The binder covers a patch of loops, strands and short helices on a YbaK/aminoacyl-tRNA synthetase-associated domain-containing protein from Bacillota. The patch mixes exposed hydrophobic side chains with lysines, arginines and accessible backbone. All structures and changes in binding described here are predictions, and none has been measured.

Target: MSIAKVKEHFRKFSREQDVQEFAASSATVEMAAAVIGVIPARIAKTLSFRGVQEDAILIVAAGDAKIDNKKFRETFGFKARMLNPDEVLEQTGHEIGGVCPFGLARPLEVYLDESMKRFSTLFPACGSTNSAIELTCGELAEYSGSRAWVDVCKGWNEEPIRSQIGETT

Starting binder, 65 residues: MSDDRKSDLAYEYASVGEEAAMYLIAKQGITREELEAVIDYARREKGNPGAVEHLEKVLRKHFGN

The two are predicted to dock like this:
């Protein structure tokens, strides 16, 4: 489990104490939403893809957003191809189910999907199947060392859901 | 099942651990035949070949073989 490296990463920003650890699993978007008490869309999931060269790229997106293969290809110039489990661990230093853009084993390119901008804060994982941290979009962009915001997802782009999100408390 | 849905499910099930994928499969009511179709899609050059090994393991654990 790589949560120790994620906490070390957040120590640079004095946020290591804000990493939440749960008794129950948060390994899926649905599980994370239930444990944290937020809608699934506010979970920030991280997917890893093969880049042009040997290194992976990471896409961070809202929990209700799905990769749009056409948008992905138009944005990056290559087809989306997921890493297998061994490659995920080797490239990111995180196991599947706990992948996040923090505490990475290599300096990977990180991209943030526009689907997350609907919300004031989101909950990315912190390197385990039972951890998360609450971050604003600005904090996520800063702490992940993100390269850019991108629009590579589908299934989320409806009218802004400000009054229906249940973000209270 | 459309190629778009097969693509979506491949991303979803391959992005989580085996037990979490089995949980999602059960909750979503995905049949053995449907998961096999997702895997067949993933094997194609236009599919998601990096997901295949993981999805095959999920199939064996969840449905038996």
């Amino acid at each position: 489990m790589s949560i120790a490296k994620v906490k070390e990463h957040f120590r640079k920003f004095s946020r290591e104490q804000d990493v939440q650890e749960f008794a129950a699993s948060s390994a899926t978007v649905e599980m994370a939403a239930a444990v944290i008490g937020v809608i699934p869309a506010r979970i920030a999931k991280t997917l890893s893809f093969r880049g042009v060269q040997e290194d992976a790229i990471l896409i961070v997106a809202a929990g209700d957003a799905k990769i749009d293969n056409k948008k992905f290809r138009e944005t990056f110039g290559f087809k989306a191809r997921m890493l297998n489990p061994d490659e995920v661990l080797e490239q990111t230093g995180h196991e599947i189910g706990g992948v996040c853009p923090f505490g990475l084993a290599r300096p990977l390119e990180v991209y943030l999907d526009e689907s997350m901008k609907r919300f004031s804060t989101l909950f990315p994982a912190c390197g385990s199947t039972n951890s998360a941290i609450e971050l604003t979009c600005g904090e996520l962009a800063e702490y992940s060392g993100s390269r850019a915001w991108v629009d590579v997802c589908k299934g989320w782009n409806e009218e802004p859901i400000r009054s229906q999100i249940g973000e209270t408390t | 099942m459309s190629d778009d849905r097969k693509s979506d499910l491949a991303y979803e099930y391959a992005s989580v651990g085996e037990e979490a994928a089995m949980y999602l499969i059960a909750k979503q009511g995905i049949t053995r035949e449907e998961l096999e179709a997702v895997i067949d899609y993933a094997r194609r050059e236009k599919g998601n070949p990096g997901a295949v090994e993981h999805l095959e393991k999920v199939l064996r654990k969840h449905f038996g073989n």

At the start, the binder's first helix lies across target K66, N69 and M82, and its second meets T28, E30 and M31. A later loop and the fourth helix reach target M82 and P85. Each mutant is built on and compared with the parent sequence, the best one up to that point.

## G47E

For G47E, the predicted binding verdict is favorable. The loop glycine only grazes target A80, whereas glutamate lies against R81 and M82 and hydrogen-bonds to the M82 backbone. Binder E45 and K46 also engage target K79 and R81, though binder N48 loses packing against M82. The gain probably reflects a better-seated loop, and G47E is kept.

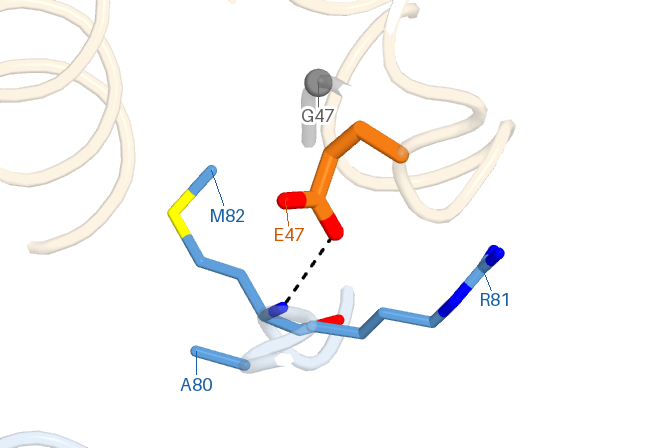
G47E near target A80, R81 and M82, with the old binder overlaid on the new pose, the old residue gray, the new one orange and the target's residues blue. In every panel, a dashed line is a polar contact in that particular model; a bond that most other predictions lack is treated as absent in the text.

## G50Q

In the modelled complex, G50Q binds far less favorably than the parent sequence. Replacing this fourth-helix glycine adds a hydrogen bond to target N84, but binder N48 loses its bond to the M82 backbone. The added bulk may displace the neighboring loop. G50 stays.

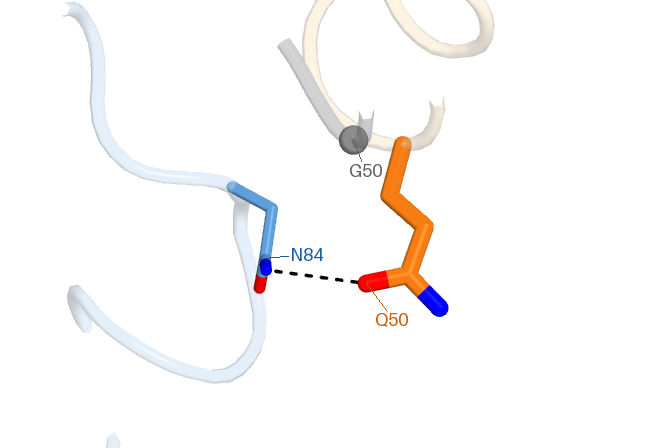
G50Q beside target N84.

## K27Q

With K27Q installed, the binder is expected to be about equivalent. The second-helix lysine forms a salt bridge with target E30, which glutamine scarcely reaches. That charge pair seems to contribute little, and the parent sequence is unchanged.

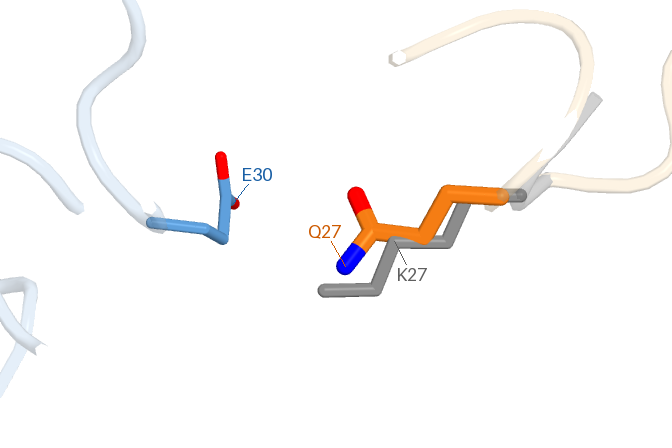
K27Q beside target E30.

## V16T

The computed verdict on V16T is unfavorable. Both side chains only brush target A27 and I96 from a binder loop, so the contacts do not explain the loss. V16 stays.

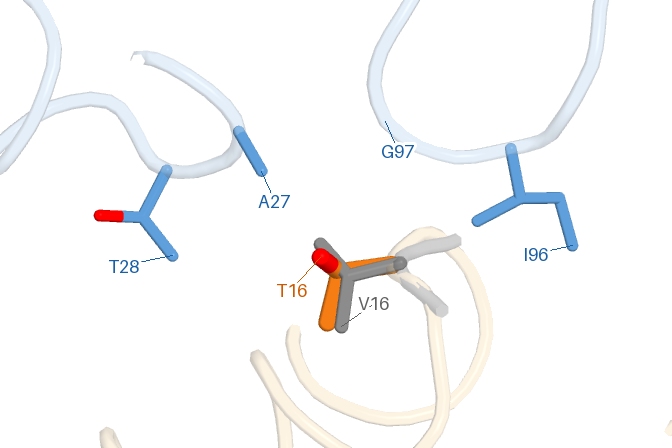
V16T near target A27, T28, I96 and G97.

## P49D

P49D is predicted to bind more favorably than the parent sequence. The proline opening the fourth helix has no lasting contact, while aspartate rests against target R81 and hydrogen-bonds to the M82 backbone. Binder E47, N48 and G50 gain backbone hydrogen bonds as E45 and K46 lose their links to target K79 and R81. Removing the rigid ring may let this segment fit the target backbone better. P49D is carried forward.

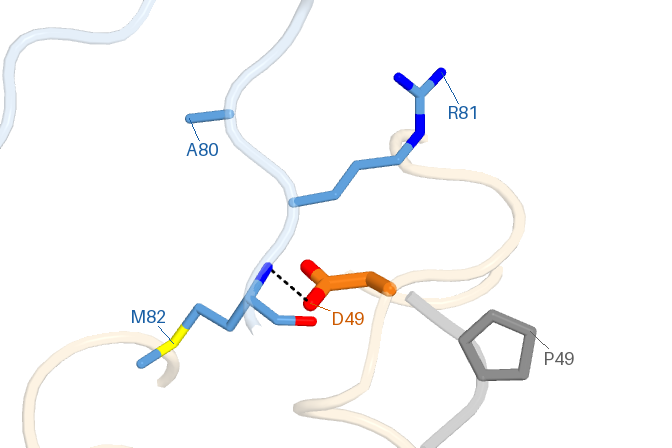
P49D near target A80, R81 and M82, with the old binder overlaid on the new pose.

## G17N and K46M

With G17N and K46M together, the binder is expected to be superior. Loop position 17 stays in faint contact with target I96 and G97. In the third helix, methionine gives up the lysine's hydrogen bond to target N69 and merely skims K79 and A80. Binder Y11 now meets target A80, E47 pairs with K79, and D49 lets go of R81 and M82. Removing a positive charge near target K79 may help, but neither substitution is tested alone. Both are kept.

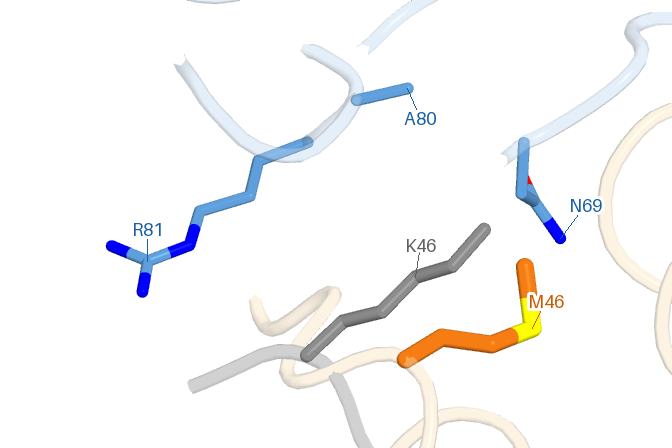
K46M near target N69, A80 and R81.

## E45P

For E45P, the predicted verdict is neutral. This third-helix position hydrogen-bonds to target K79 through backbone, and proline preserves the bond, which may explain the tolerance. E45 stays.

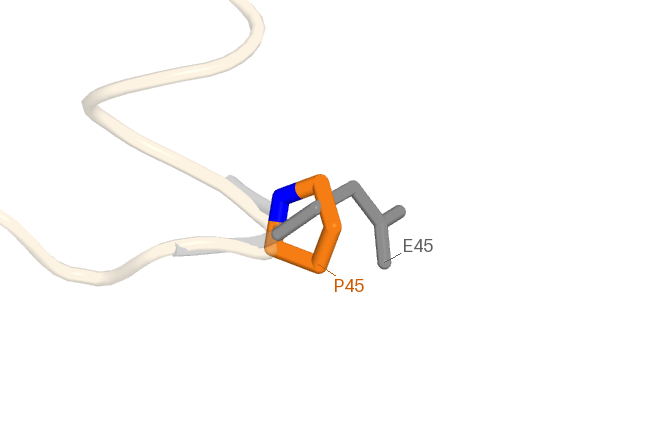
E45P, with no target residue close enough to be drawn.

## S15W and E53S

The S15W/E53S mutant binds about as well as the parent sequence in the model. In the first helix, tryptophan turns a marginal contact into packing against target V29, K45 and L47, with a hydrogen bond to the T46 backbone. In the fourth, serine loses the glutamate's hydrogen bond and packing at target N84. The effects may cancel or both be small, and neither substitution is kept.

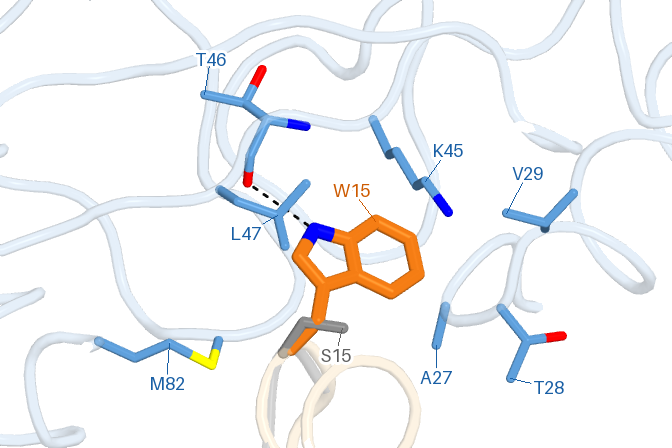
S15W among target V29, K45, T46, L47 and M82.

## S7E and E47T

With S7E and E47T installed, the binder is predicted to be inferior. E7, in the first helix, keeps a hydrogen bond to target N69 and adds a salt bridge to K154. T47 trades salt bridges with target K79 and R81 for a hydrogen bond to K79. Binder Y11 and A51 lose packing against target A80 and M82, respectively. Either substitution could be responsible, and both are dropped.

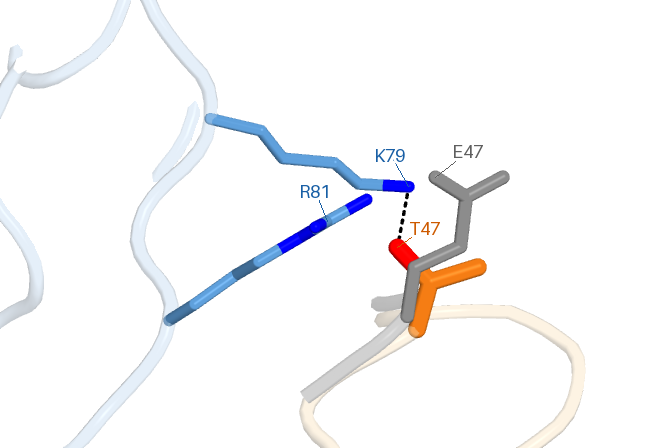
E47T beside target K79 and R81.

## L24K and G50N

The computed verdict on L24K with G50N is strongly unfavorable. K24, in the second helix, still rests on target T28 and adds a salt bridge to E30, while N50 reaches target N84 and E87. However, binder A14 and N48 lose packing against target M82, and Y23 leaves M31. The new polar contacts apparently cannot make up for this, and the pair is discarded.

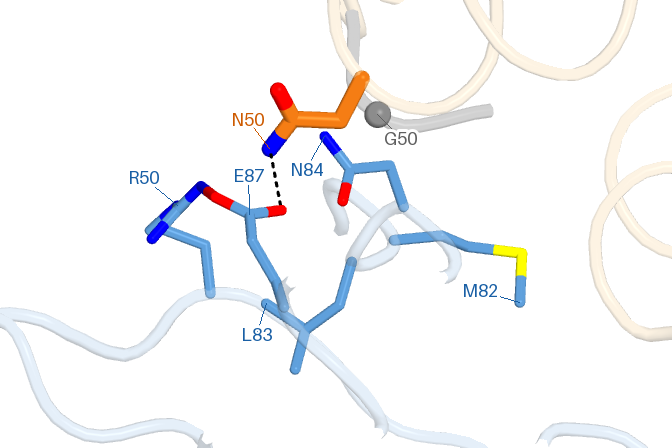
G50N among target R50, M82, L83, N84 and E87.

## S15N and K27L

The S15N/K27L mutant is modelled to bind about as favorably as the parent sequence. Asparagine reaches further than serine, hydrogen-bonding to the target T46 backbone and contacting L47 and M82. Leucine abandons the salt bridge to target E30, which K27Q already suggests is dispensable. Neither is kept.

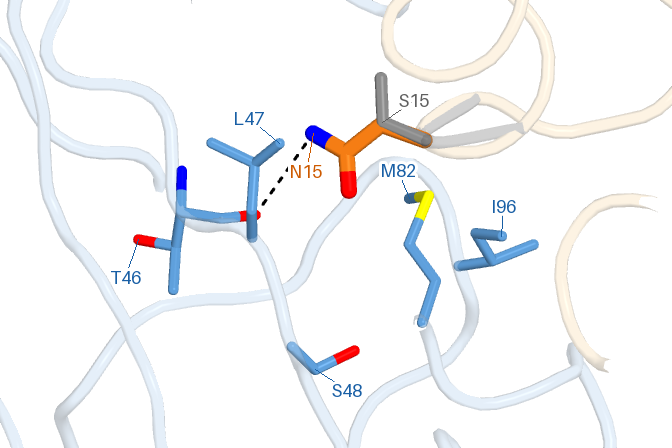
S15N near target T46, L47, S48, M82 and I96.

## N48L

With N48L, the binder is expected to be inferior. The loop asparagine lies against target R81 and M82 and hydrogen-bonds to the M82 backbone. Leucine, similar in size but nonpolar, retains only the R81 contact, and binder A14 and A51 also leave M82. The amide probably helps position the loop, so N48 stays.

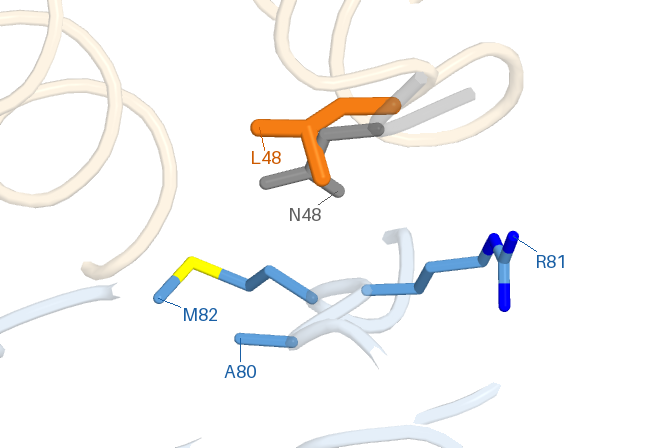
N48L near target A80, R81 and M82.

## G50N

For G50N alone, the predicted verdict is unfavorable. Unlike glycine, asparagine hydrogen-bonds to target R50 and E87 and presses against L83 and N84, but binder A14 and A51 lose target M82. The milder loss here suggests that L24K adds harm in the double mutant. G50 stays.

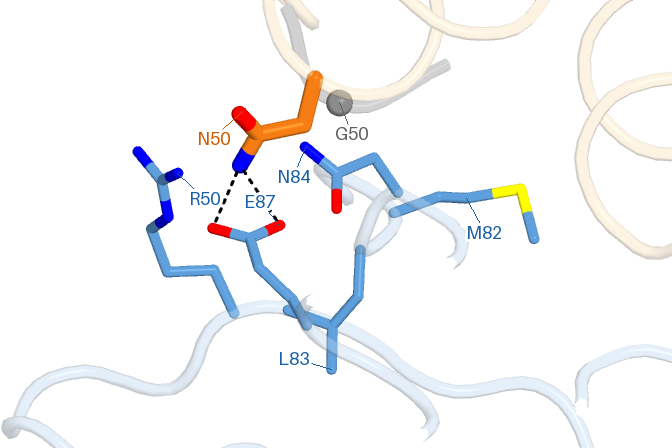
G50N among target R50, M82, L83, N84 and E87.

## G50T

In the modelled complex, G50T binds less favorably than the parent sequence. Threonine gains a hydrogen bond to the target M82 backbone and contact with N84, yet binder A14, N48 and A51 lose packing against M82. Even a small side chain seems too much, and it is dropped.

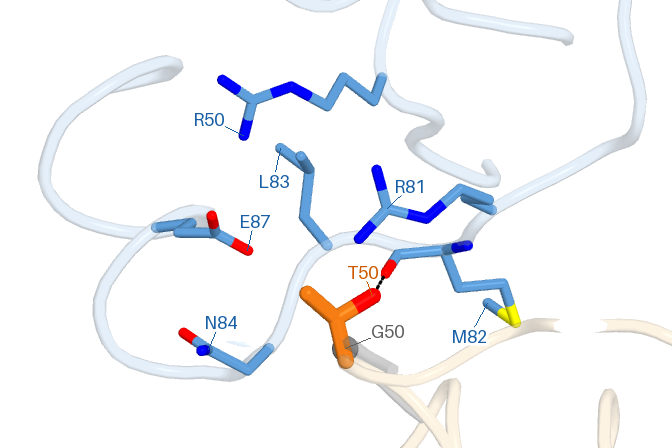
G50T near target R50, R81, M82, L83, N84 and E87.

## G50L

With G50L installed, the binder is predicted to be inferior. Leucine nestles against target R50, L83, N84 and E87, again at the cost of M82 packing by binder A14, N48 and A51. Polar and nonpolar replacements alike disturb contacts with M82, which points to lack of room. Glycine remains.

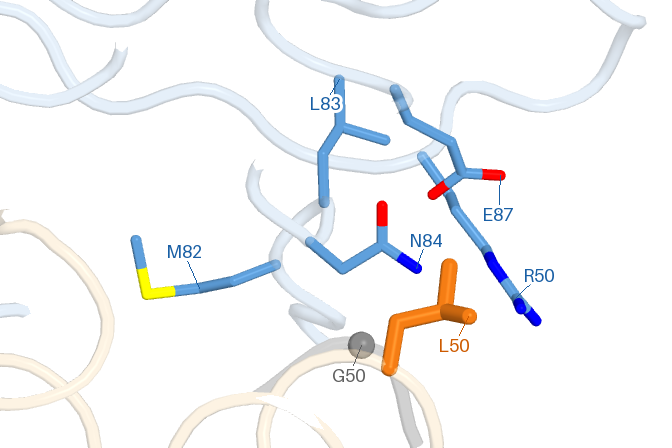
G50L among target R50, M82, L83, N84 and E87.

## E53I

The computed verdict on E53I is neutral. Isoleucine still lies against target N84 but cannot form the glutamate's hydrogen bond, which therefore appears to matter little. E53 stays.

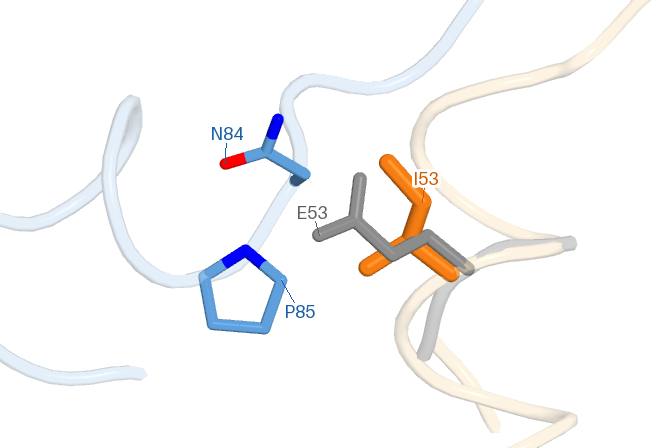
E53I near target N84 and P85.

## E47S

E47S is predicted to bind about as favorably as the parent sequence. Serine loses the salt bridges to target K79 and R81, but hydrogen-bonds to K79 and keeps the backbone bond to R81. Charge thus seems optional here, and the parent sequence is unchanged.

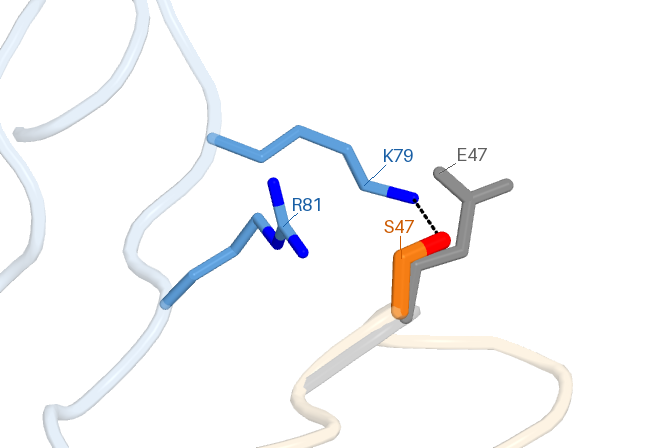
E47S beside target K79 and R81.

## What the target favors

The best design carries G17N, K46M, G47E and P49D. It is predicted to bind far better than the start, with a confidently modelled interface.

Final binder: MSDDRKSDLAYEYASVNEEAAMYLIAKQGITREELEAVIDYARREMENDGAVEHLEKVLRKHFGN

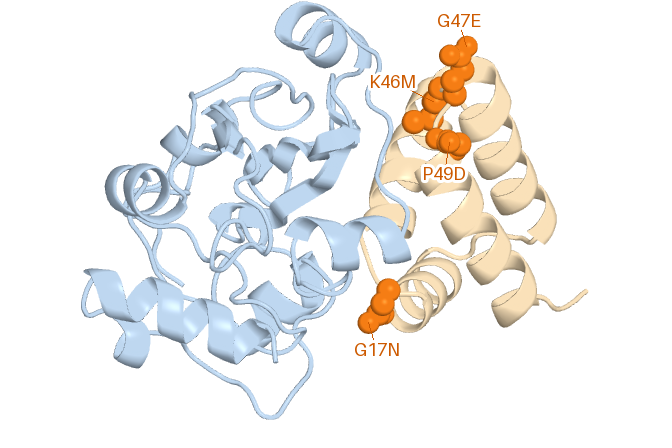
The final complex, with the target pale blue, the binder pale orange and the side chains that differ from the start as orange spheres.

The predictions favor a close fit around target M82, supplied by the binder's aromatic Y11, small A14 and A51, and N48. Binder S7 and Y11 hydrogen-bond to target N69, D8 pairs with K66 and K154, and Y23 and L24 cover M31 and T28, though none of these positions is varied alone.

Along target K79 to M82, the models prefer a binder loop that makes backbone hydrogen bonds, with glutamate or serine at 47, asparagine at 48, aspartate rather than proline at 49, and glycine at 50. In the final model, binder D49 also pairs with target R50. M46 and N17 are supported only together, while binder positions 15, 27, 45 and 53 appear tolerant.

The predictions argue against any of the side chains tried at binder position 50, leucine at 48 and threonine at 16. Extra salt bridges or hydrogen bonds are not expected to pay when the fit around target M82 suffers.